Scientist: The target is a translational machinery component from Agaricomycetidae, possibly a single domain of it.

Target sequence: MPRYILHCRSFRNTIVTLTRENGEPIGSWTGGSVGFKRSGRKTYEAGYQCAVQSFKMMEAQSQGHSGIHIELNLAGFGKGRQAVQTAFLTAEGEKIRPHVKYVIDSTPLKIGGTRGKKPRV

Starting minibinder: PKIYEGEEGLINMILDEIMRRMKELKKSARERRRRLFEENFGREFDDEEFDKADDKDLRKLAEEVIEELKNQ

In silico complex, binder last:
Amino acid sequence: MPRYILHCRSFRNTIVTLTRENGEPIGSWTGGSVGFKRSGRKTYEAGYQCAVQSFKMMEAQSQGHSGIHIELNLAGFGKGRQAVQTAFLTAEGEKIRPHVKYVIDSTPLKIGGTRGKKPRV
Amino acid sequence: PKIYEGEEGLINMILDEIMRRMKELKKSARERRRRLFEENFGREFDDEEFDKADDKDLRKLAEEVIEELKNQ
Repeated sequence: MPRYILHCRSFRNTIVTLTRENGEPIGSWTGGSVGFKRSGRKTYEAGYQCAVQSFKMMEAQSQGHSGIHIELNLAGFGKGRQAVQTAFLTAEGEKIRPHVKYVIDSTPLKIGGTRGKKPRV
Repeated sequence: PKIYEGEEGLINMILDEIMRRMKELKKSARERRRRLFEENFGREFDDEEFDKADDKDLRKLAEEVIEELKNQ
């Protein structure tokens, strides 16, 4: 049974990276090359498409197996984070969604462990 | 770090994040609350859905939208 970790790093831009359990990269997707320049809606759509591409990769890599194991690792609170989460709930994620075993927030917490009044979100 | 298990855990993480961010907004800021939902779910919502909603009603709305997404 294949075991994957899907990493979503969404601070300003969203980067989705698919790795094996040991960290070996399988694929990586970003929305920056498409030129989304306005509102969080375009950032949302970029994150959504990154997630969908990662689902297709997992489906292709898992072909011939009876199941897969997926850990979802989310870091940062950019708008693409919600898009990745929602993509798992849509028809695009239907085949992958039952195989999500863990969802983890790994957003870095610096100095005191509490987000300050920084204007970066 | 908070760990959520399985598909239900994913749904609970989404709901928890939406409600936490919603509570940071004033109830009178209905337009900002609607935009939070629109950004979270990638679609538009009617103002009427947010016209009289308190936090409990908005959580129910979020749960209903999640079920709609799963049935697409």

Colleague: All structures and binding changes here come from a model that scores predicted interfaces, not from measurement.

Scientist: What does R21N do? Arg21, in the binder's first helix, only grazes target Gln82.

Colleague: It ranks worse, and the model cannot place the binder reliably. Arginine's reach or charge may matter, though so light a contact hardly explains the result.

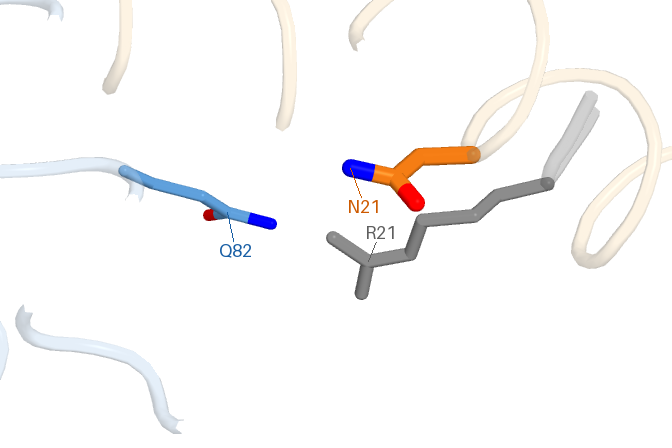
R21N near target Gln82, with the old side chain gray, the new one orange and target residues blue, as in all close-ups. The close-ups each come from a single predicted structure, whose polar contacts are dashed; only those that persist from model to model count as bonds in the text.

Scientist: And E7M+M13F+F41Y? Binder Glu7 forms a salt bridge with target Arg97, Met13 rests on target Leu74 and Val103, and Phe41 brushes target Tyr44 and Thr86.

Colleague: Computed binding goes down, with no dependable pose. Methionine cannot form the salt bridge, and a rigid ring may fit poorly at 13, but the substitutions cannot be judged separately.

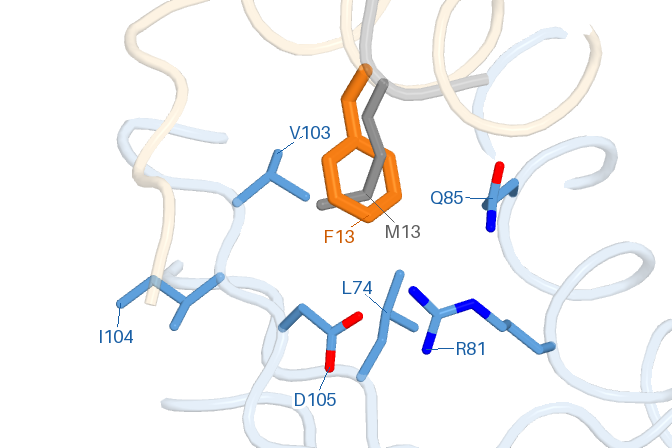
M13F with target Leu74, Val103 and neighboring residues.

Scientist: Asn40, in the binder's second helix, lies against target Gln82 and makes a backbone hydrogen bond with target Thr86. How does N40L fare?

Colleague: It is predicted to be deleterious, and the docking becomes uncertain. A purely hydrophobic side chain may suit these polar neighbors poorly.

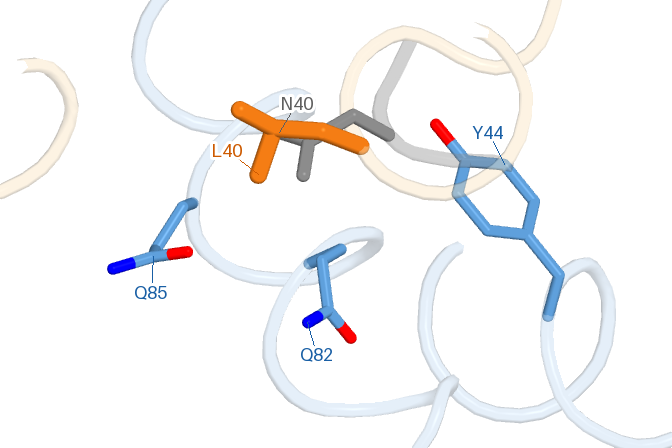
N40L beside target Tyr44, Gln82 and Gln85.

Scientist: Take Y4I+L10V+I14N. Binder Tyr4 pairs backbone to backbone with target Val103. Leu10 packs against target Phe88 and Val103, and Ile14 against target Gln85 and Leu89.

Colleague: A predicted loss, without a trustworthy structure. Shortening 10 and making 14 polar plausibly weakens the first helix's hydrophobic face. The starting design remains the current lead.

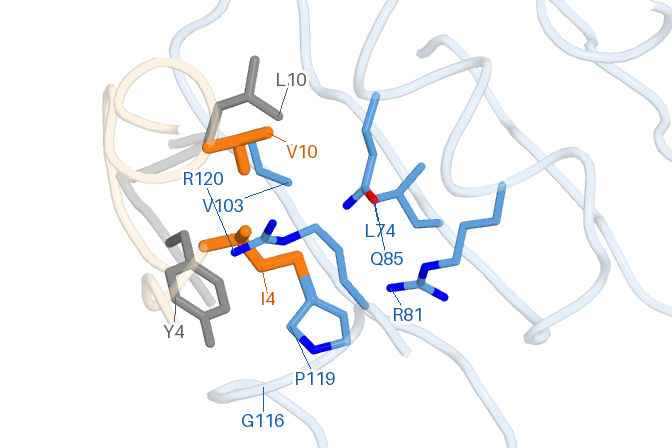
Y4I+L10V with target residues including Leu74, Gln85 and Val103.

Scientist: What about N40Y+L69Y+K70L? Asn40 meets target Gln82 and Thr86. In the binder's last helix, Leu69 leans on target Leu89, and Lys70 hydrogen-bonds to it through their backbones.

Colleague: This candidate ranks better and becomes the current lead. Tyr40 keeps the Gln82 contact and makes backbone hydrogen bonds with target Tyr44 and Thr86. Tyr69 covers target Thr86, Leu89 and Thr90, while Leu70 meets target Leu89 and Arg97. Broader coverage probably helps, though the credit cannot be divided.

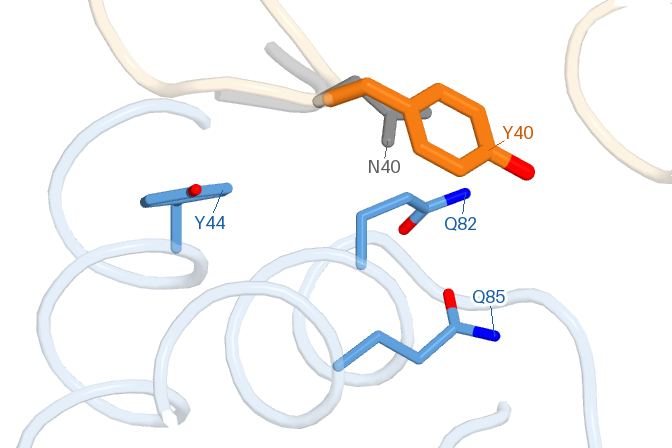
N40Y beside target Tyr44, Gln82 and Gln85.

Scientist: From there, E17D+Y40Q+F41Y? Binder Glu17 forms a salt bridge with target Arg81 and hydrogen-bonds to target Gln85, but sits near the target's like-charged Asp105. Tyr40 has those new contacts, and Phe41 skims target Tyr44 and Thr86.

Colleague: It is predicted to be neutral, so the lead stands. Asp17 keeps both bonds, packs against Gln85 and avoids Asp105, while Gln40 and Tyr41 find no lasting partner. A gain at 17 could be offsetting a loss at 40.

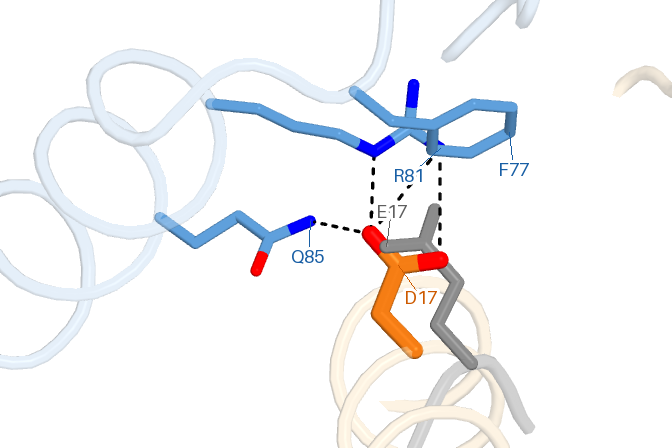
E17D among target Phe77, Arg81 and Gln85.

Scientist: How about I11E+I66F+L70F? Binder Ile11 grazes target Leu89, Ile66 packs against it, and Leu70 touches both it and target Arg97.

Colleague: That is expected to reduce affinity. Phe66 holds on to Leu89, but Glu11 has no stable contact and Phe70 touches only Arg97. Binder Glu7 also loses its salt bridge to Arg97. Added charge and bulk may unsettle this largely hydrophobic corner.

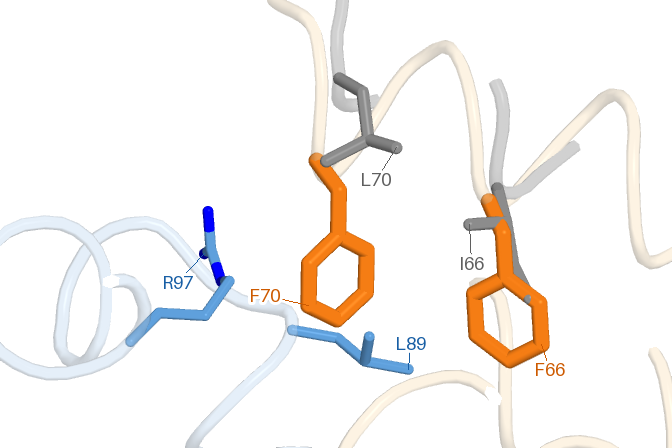
L70F and I66F near target Leu89 and Arg97, with the old binder laid onto the new pose.

Scientist: Consider L10E+I14V+E17M. Binder Leu10 sits on target Phe88 and Val103, Ile14 on target Gln85 and Leu89, and Glu17 bonds with target Arg81 and Gln85.

Colleague: It ranks far worse, and no credible binding mode emerges. It puts a charge against hydrophobic residues, trims the packing at 14 and removes a salt-bridging acid, any of which could be costly.

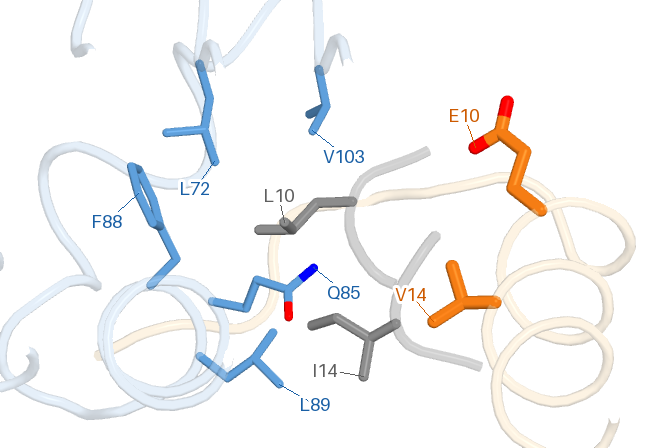
L10E+I14V near target Gln85, Phe88, Leu89 and Val103, with the variant laid onto the earlier design's pose.

Scientist: And Y69F alone? Binder Tyr69 spans target Thr86, Leu89 and Thr90.

Colleague: Computed binding is about the same, and the lead is unchanged. Phe69 retains only the Leu89 contact, which suggests the hydroxyl is dispensable.

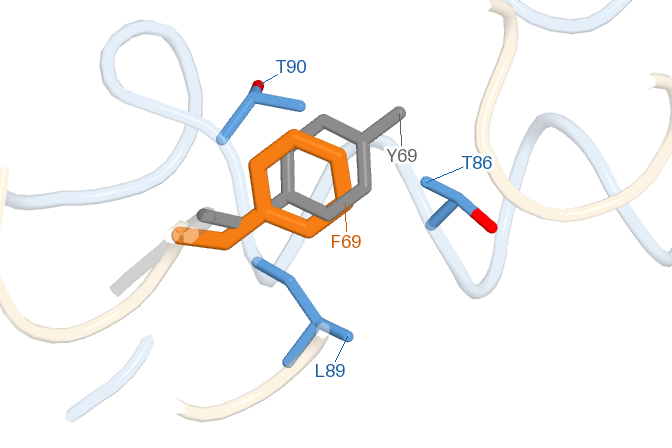
Y69F against target Thr86, Leu89 and Thr90.

Scientist: What happens with E17D+E31P+L36E+Y69F? Glu17 bonds with target Arg81 and Gln85, and Tyr69 covers the patch around target Leu89. Glu31 and Leu36, in the binder's second helix, have no steady partners.

Colleague: A predicted gain, and all four substitutions carry forward. Asp17 again keeps its bonds while avoiding target Asp105, Glu36 just reaches target Lys79, and Phe69 touches target Thr86 and Leu89. Pro31 makes no lasting contact. Binder Leu10 adds target Arg97 and Val100, although Tyr40 loses its backbone hydrogen bonds. Better charge matching is a plausible reason, but no substitution is isolated as the cause.

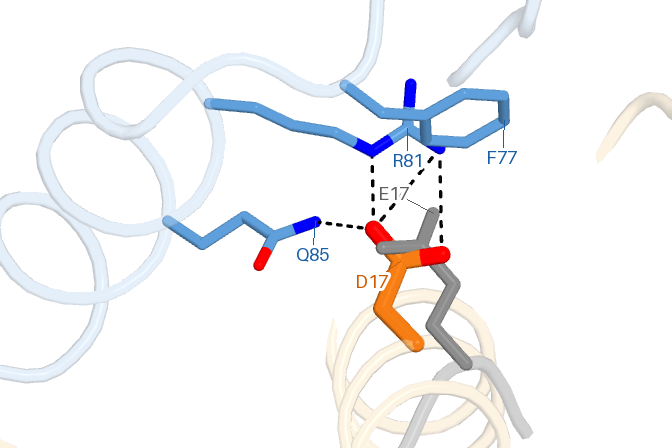
E17D with target Phe77, Arg81 and Gln85.

Scientist: Then I3F+M13Y+I14Q+E36N? Ile3, on the binder's strand, packs against target Ile104. Met13 contacts target Leu74, Gln85 and Val103, Ile14 meets target Gln85 and Leu89, and Glu36 brushes target Lys79.

Colleague: Computed binding drops sharply, and the binder shifts. Phe3 moves to target Tyr102, and Asn36 loses touch. Tyr13 and Gln14 hydrogen-bond to target Arg81 and Thr86, respectively, but binder Gly6 loses its backbone bond to target Lys101, and Asp17 its bond to target Gln85. The new bonds apparently cannot repay the disturbed fit.

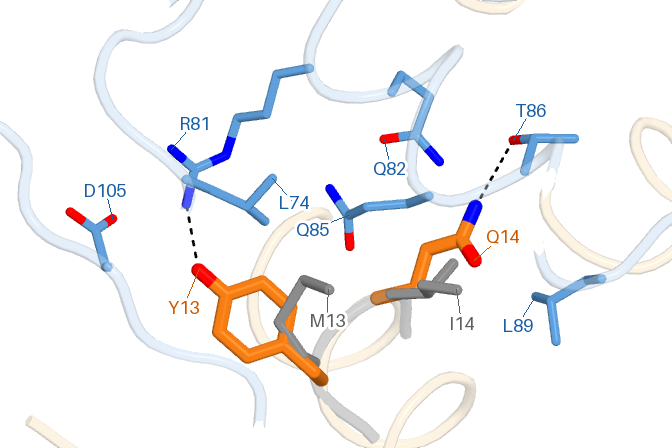
M13Y+I14Q with target residues including Leu74, Arg81, Thr86 and Leu89.

Scientist: What of E5S+D17E? Binder Glu5 lies along target Tyr102, and Asp17 engages target Arg81 and Gln85.

Colleague: The pair ranks worse. Ser5 only skims target Lys101 and Tyr102. Glu17 keeps the salt bridge and hydrogen bond but comes close to target Asp105 again. Lost packing, renewed repulsion or both could be responsible.

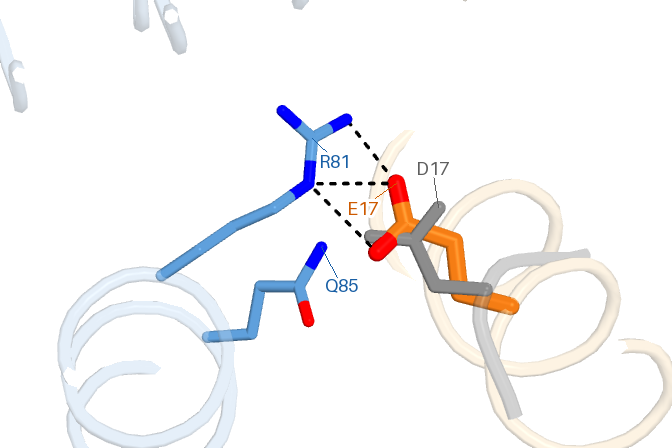
D17E beside target Arg81 and Gln85.

Scientist: And E7M+R21L? Binder Glu7 packs against target Arg97 and pairs with its charge, while Arg21 lightly touches target Gln82.

Colleague: It is expected to reduce affinity. Met7 still packs against Arg97 and Leu21 still grazes Gln82, but the salt bridge is gone, and binder Leu10 loses target Arg97 and Val100. Packing alone may be a poor replacement for the charge pair, though the change at 21 could contribute.

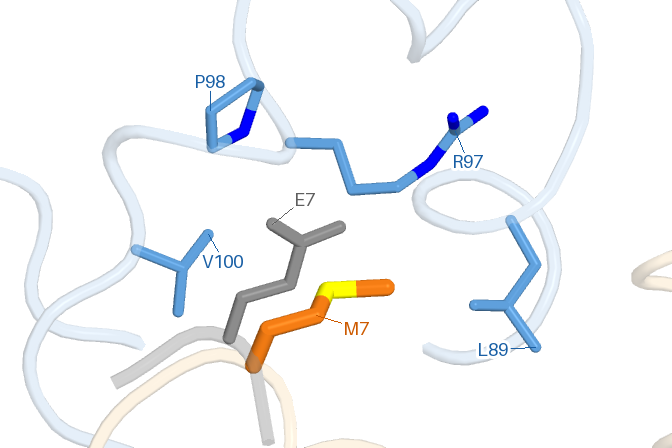
E7M near target Leu89, Arg97, Pro98 and Val100.

Scientist: How does I14A+R20G+Y40L compare? Ile14 rests on target Gln85 and Leu89. Binder Arg20 packs against target Phe77, near the like-charged target Arg81. Tyr40 contacts target Tyr44 and Gln82 and hydrogen-bonds to target Thr86.

Colleague: It is predicted to be deleterious. Ala14 scarcely reaches its partners, Gly20 has none, and Leu40 keeps only Tyr44. Binder Glu7 loses its salt bridge too. The lost contacts seem to outweigh any relief from repulsion, and glycine may also loosen the helix.

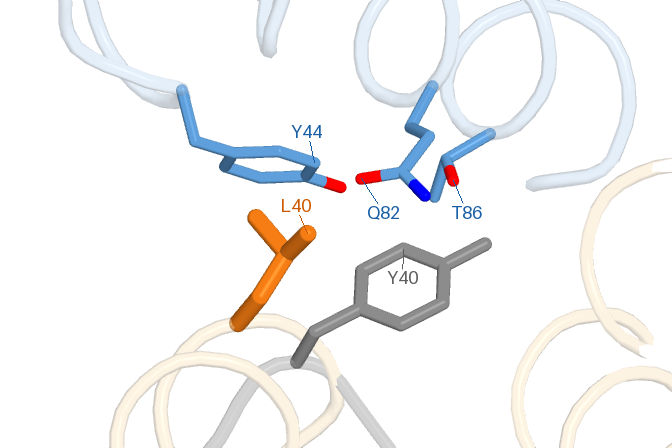
Y40L beside target Tyr44, Gln82 and Thr86.

Scientist: What about F41Y by itself? In the current lead, binder Phe41 has no steady contact with the target.

Colleague: It is predicted to be beneficial and joins the lead. Tyr41 hydrogen-bonds to target Gln82, so the added hydroxyl is the likely reason. Earlier candidates containing F41Y showed no gain, perhaps because their other substitutions masked it or changed its surroundings.

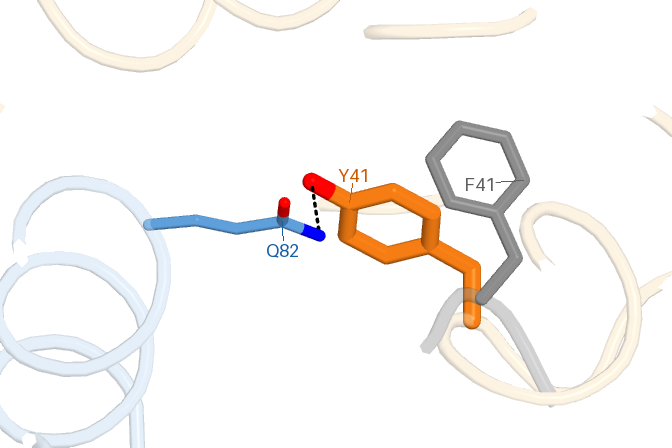
F41Y next to target Gln82.

Scientist: E5K reverses a charge on the binder's strand, where Glu5 packs against target Tyr102. What follows?

Colleague: The ranking barely moves, and Glu5 stays. Lys5 also packs against Tyr102, suggesting that length matters more than charge here. Elsewhere, binder Glu39 gains a salt bridge with target Arg41, without evident benefit.

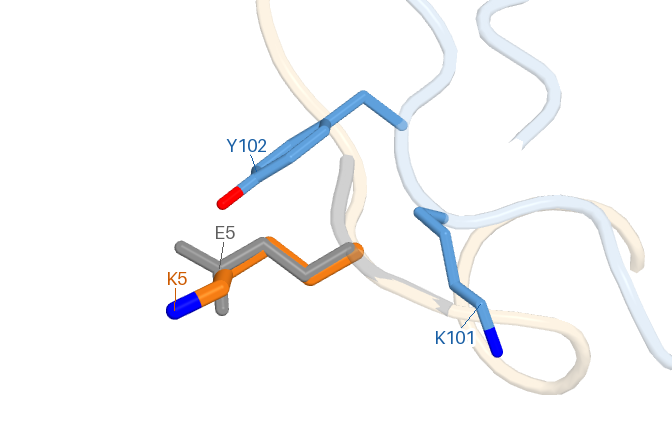
E5K beside target Lys101 and Tyr102.

Scientist: And Y4E+L70A? Binder Tyr4 both packs against target Val103 and pairs with its backbone. Leu70 contacts target Leu89 and Arg97.

Colleague: Computed binding goes up, making this the current lead. Glu4 keeps just the backbone bond, and Ala70 only brushes Leu89. Binder Ile11 now packs against target Leu89, Ile14 reaches target Thr86, and Asp17 gains a backbone hydrogen bond with target Gln82. Meanwhile, Leu10 loses target Arg97 and Val100, and Met13 loses target Leu74. The first helix may settle more favorably, but the contacts do not clearly explain the gain.

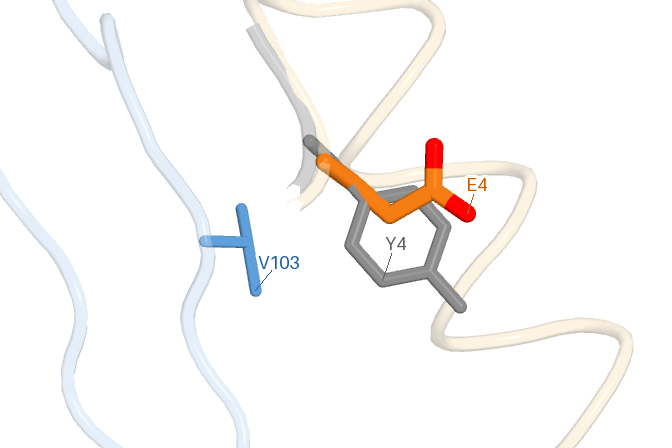
Y4E alongside target Val103.

Scientist: What does E7Q+M13W+R21Y do? Glu7 has its salt bridge to target Arg97, and Met13 packs against target Val103 and Asp105. Arg21 now rests on target Gln82 and hydrogen-bonds to the backbone of target Phe77 and Gly78.

Colleague: A large predicted loss, with the binder's position left unresolved. Glutamine lacks the charge, tryptophan may be too bulky, and tyrosine is unlikely to reproduce arginine's bonds. Their individual shares are unknown.

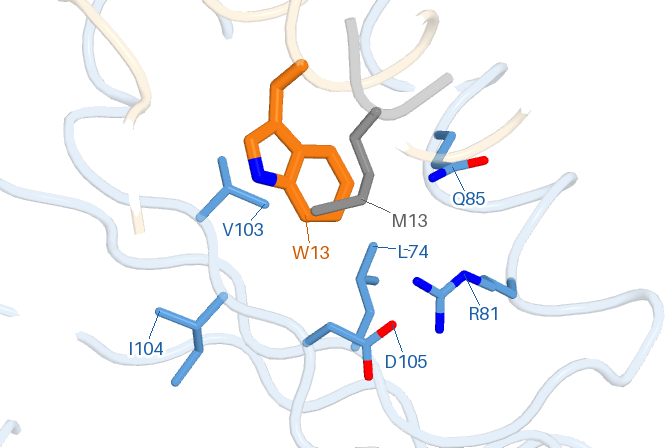
M13W with target Leu74, Val103, Asp105 and neighboring residues.

Scientist: Which design comes out best overall?

Colleague: The one reached with Y4E+L70A. It ranks far better than the start, has a confidently predicted interface, and carries Y4E+E17D+E31P+L36E+N40Y+F41Y+L69F+K70A.

Its sequence: PKIEEGEEGLINMILDDIMRRMKELKKSARPRRRREFEEYYGREFDDEEFDKADDKDLRKLAEEVIEEFANQ

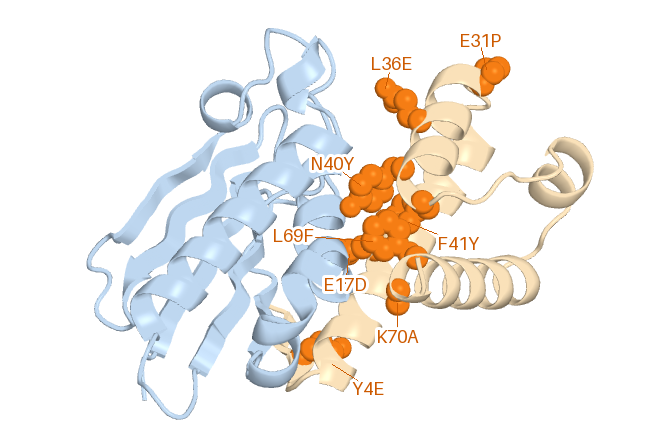
The final complex, with the target pale blue, the binder pale orange and side chains that differ from the start as orange spheres.

Scientist: So what does this target want from a binder?

Colleague: The predictions favor backbone pairing of binder residues 2, 4 and 6 with target Asp105, Val103 and Lys101, plus a long side chain at 5 against target Tyr102. Beside that strand, they favor aliphatic Leu10, Ile11, Met13 and Ile14 over the target surface around Phe88, Leu89 and Val103.

Around this core, they favor acids at 7, 17 and 36, facing target Arg97, Arg81 and Lys79. Aspartate seems preferable at 17, where it stays clear of target Asp105. Binder Arg20 and Arg21 engage the target's Phe77 loop, Tyr40 and Tyr41 hydrogen-bond to target Thr86 and Gln82, and an aromatic ring at 69 covers Thr86. Alanine suffices at 70.

The predictions disfavor asparagine at 21 and leucine at 40, each tested alone. Less certainly, since these came in combinations, they argue against aromatics at 13, smaller or polar residues at 10 and 14, and removing the charge at 7.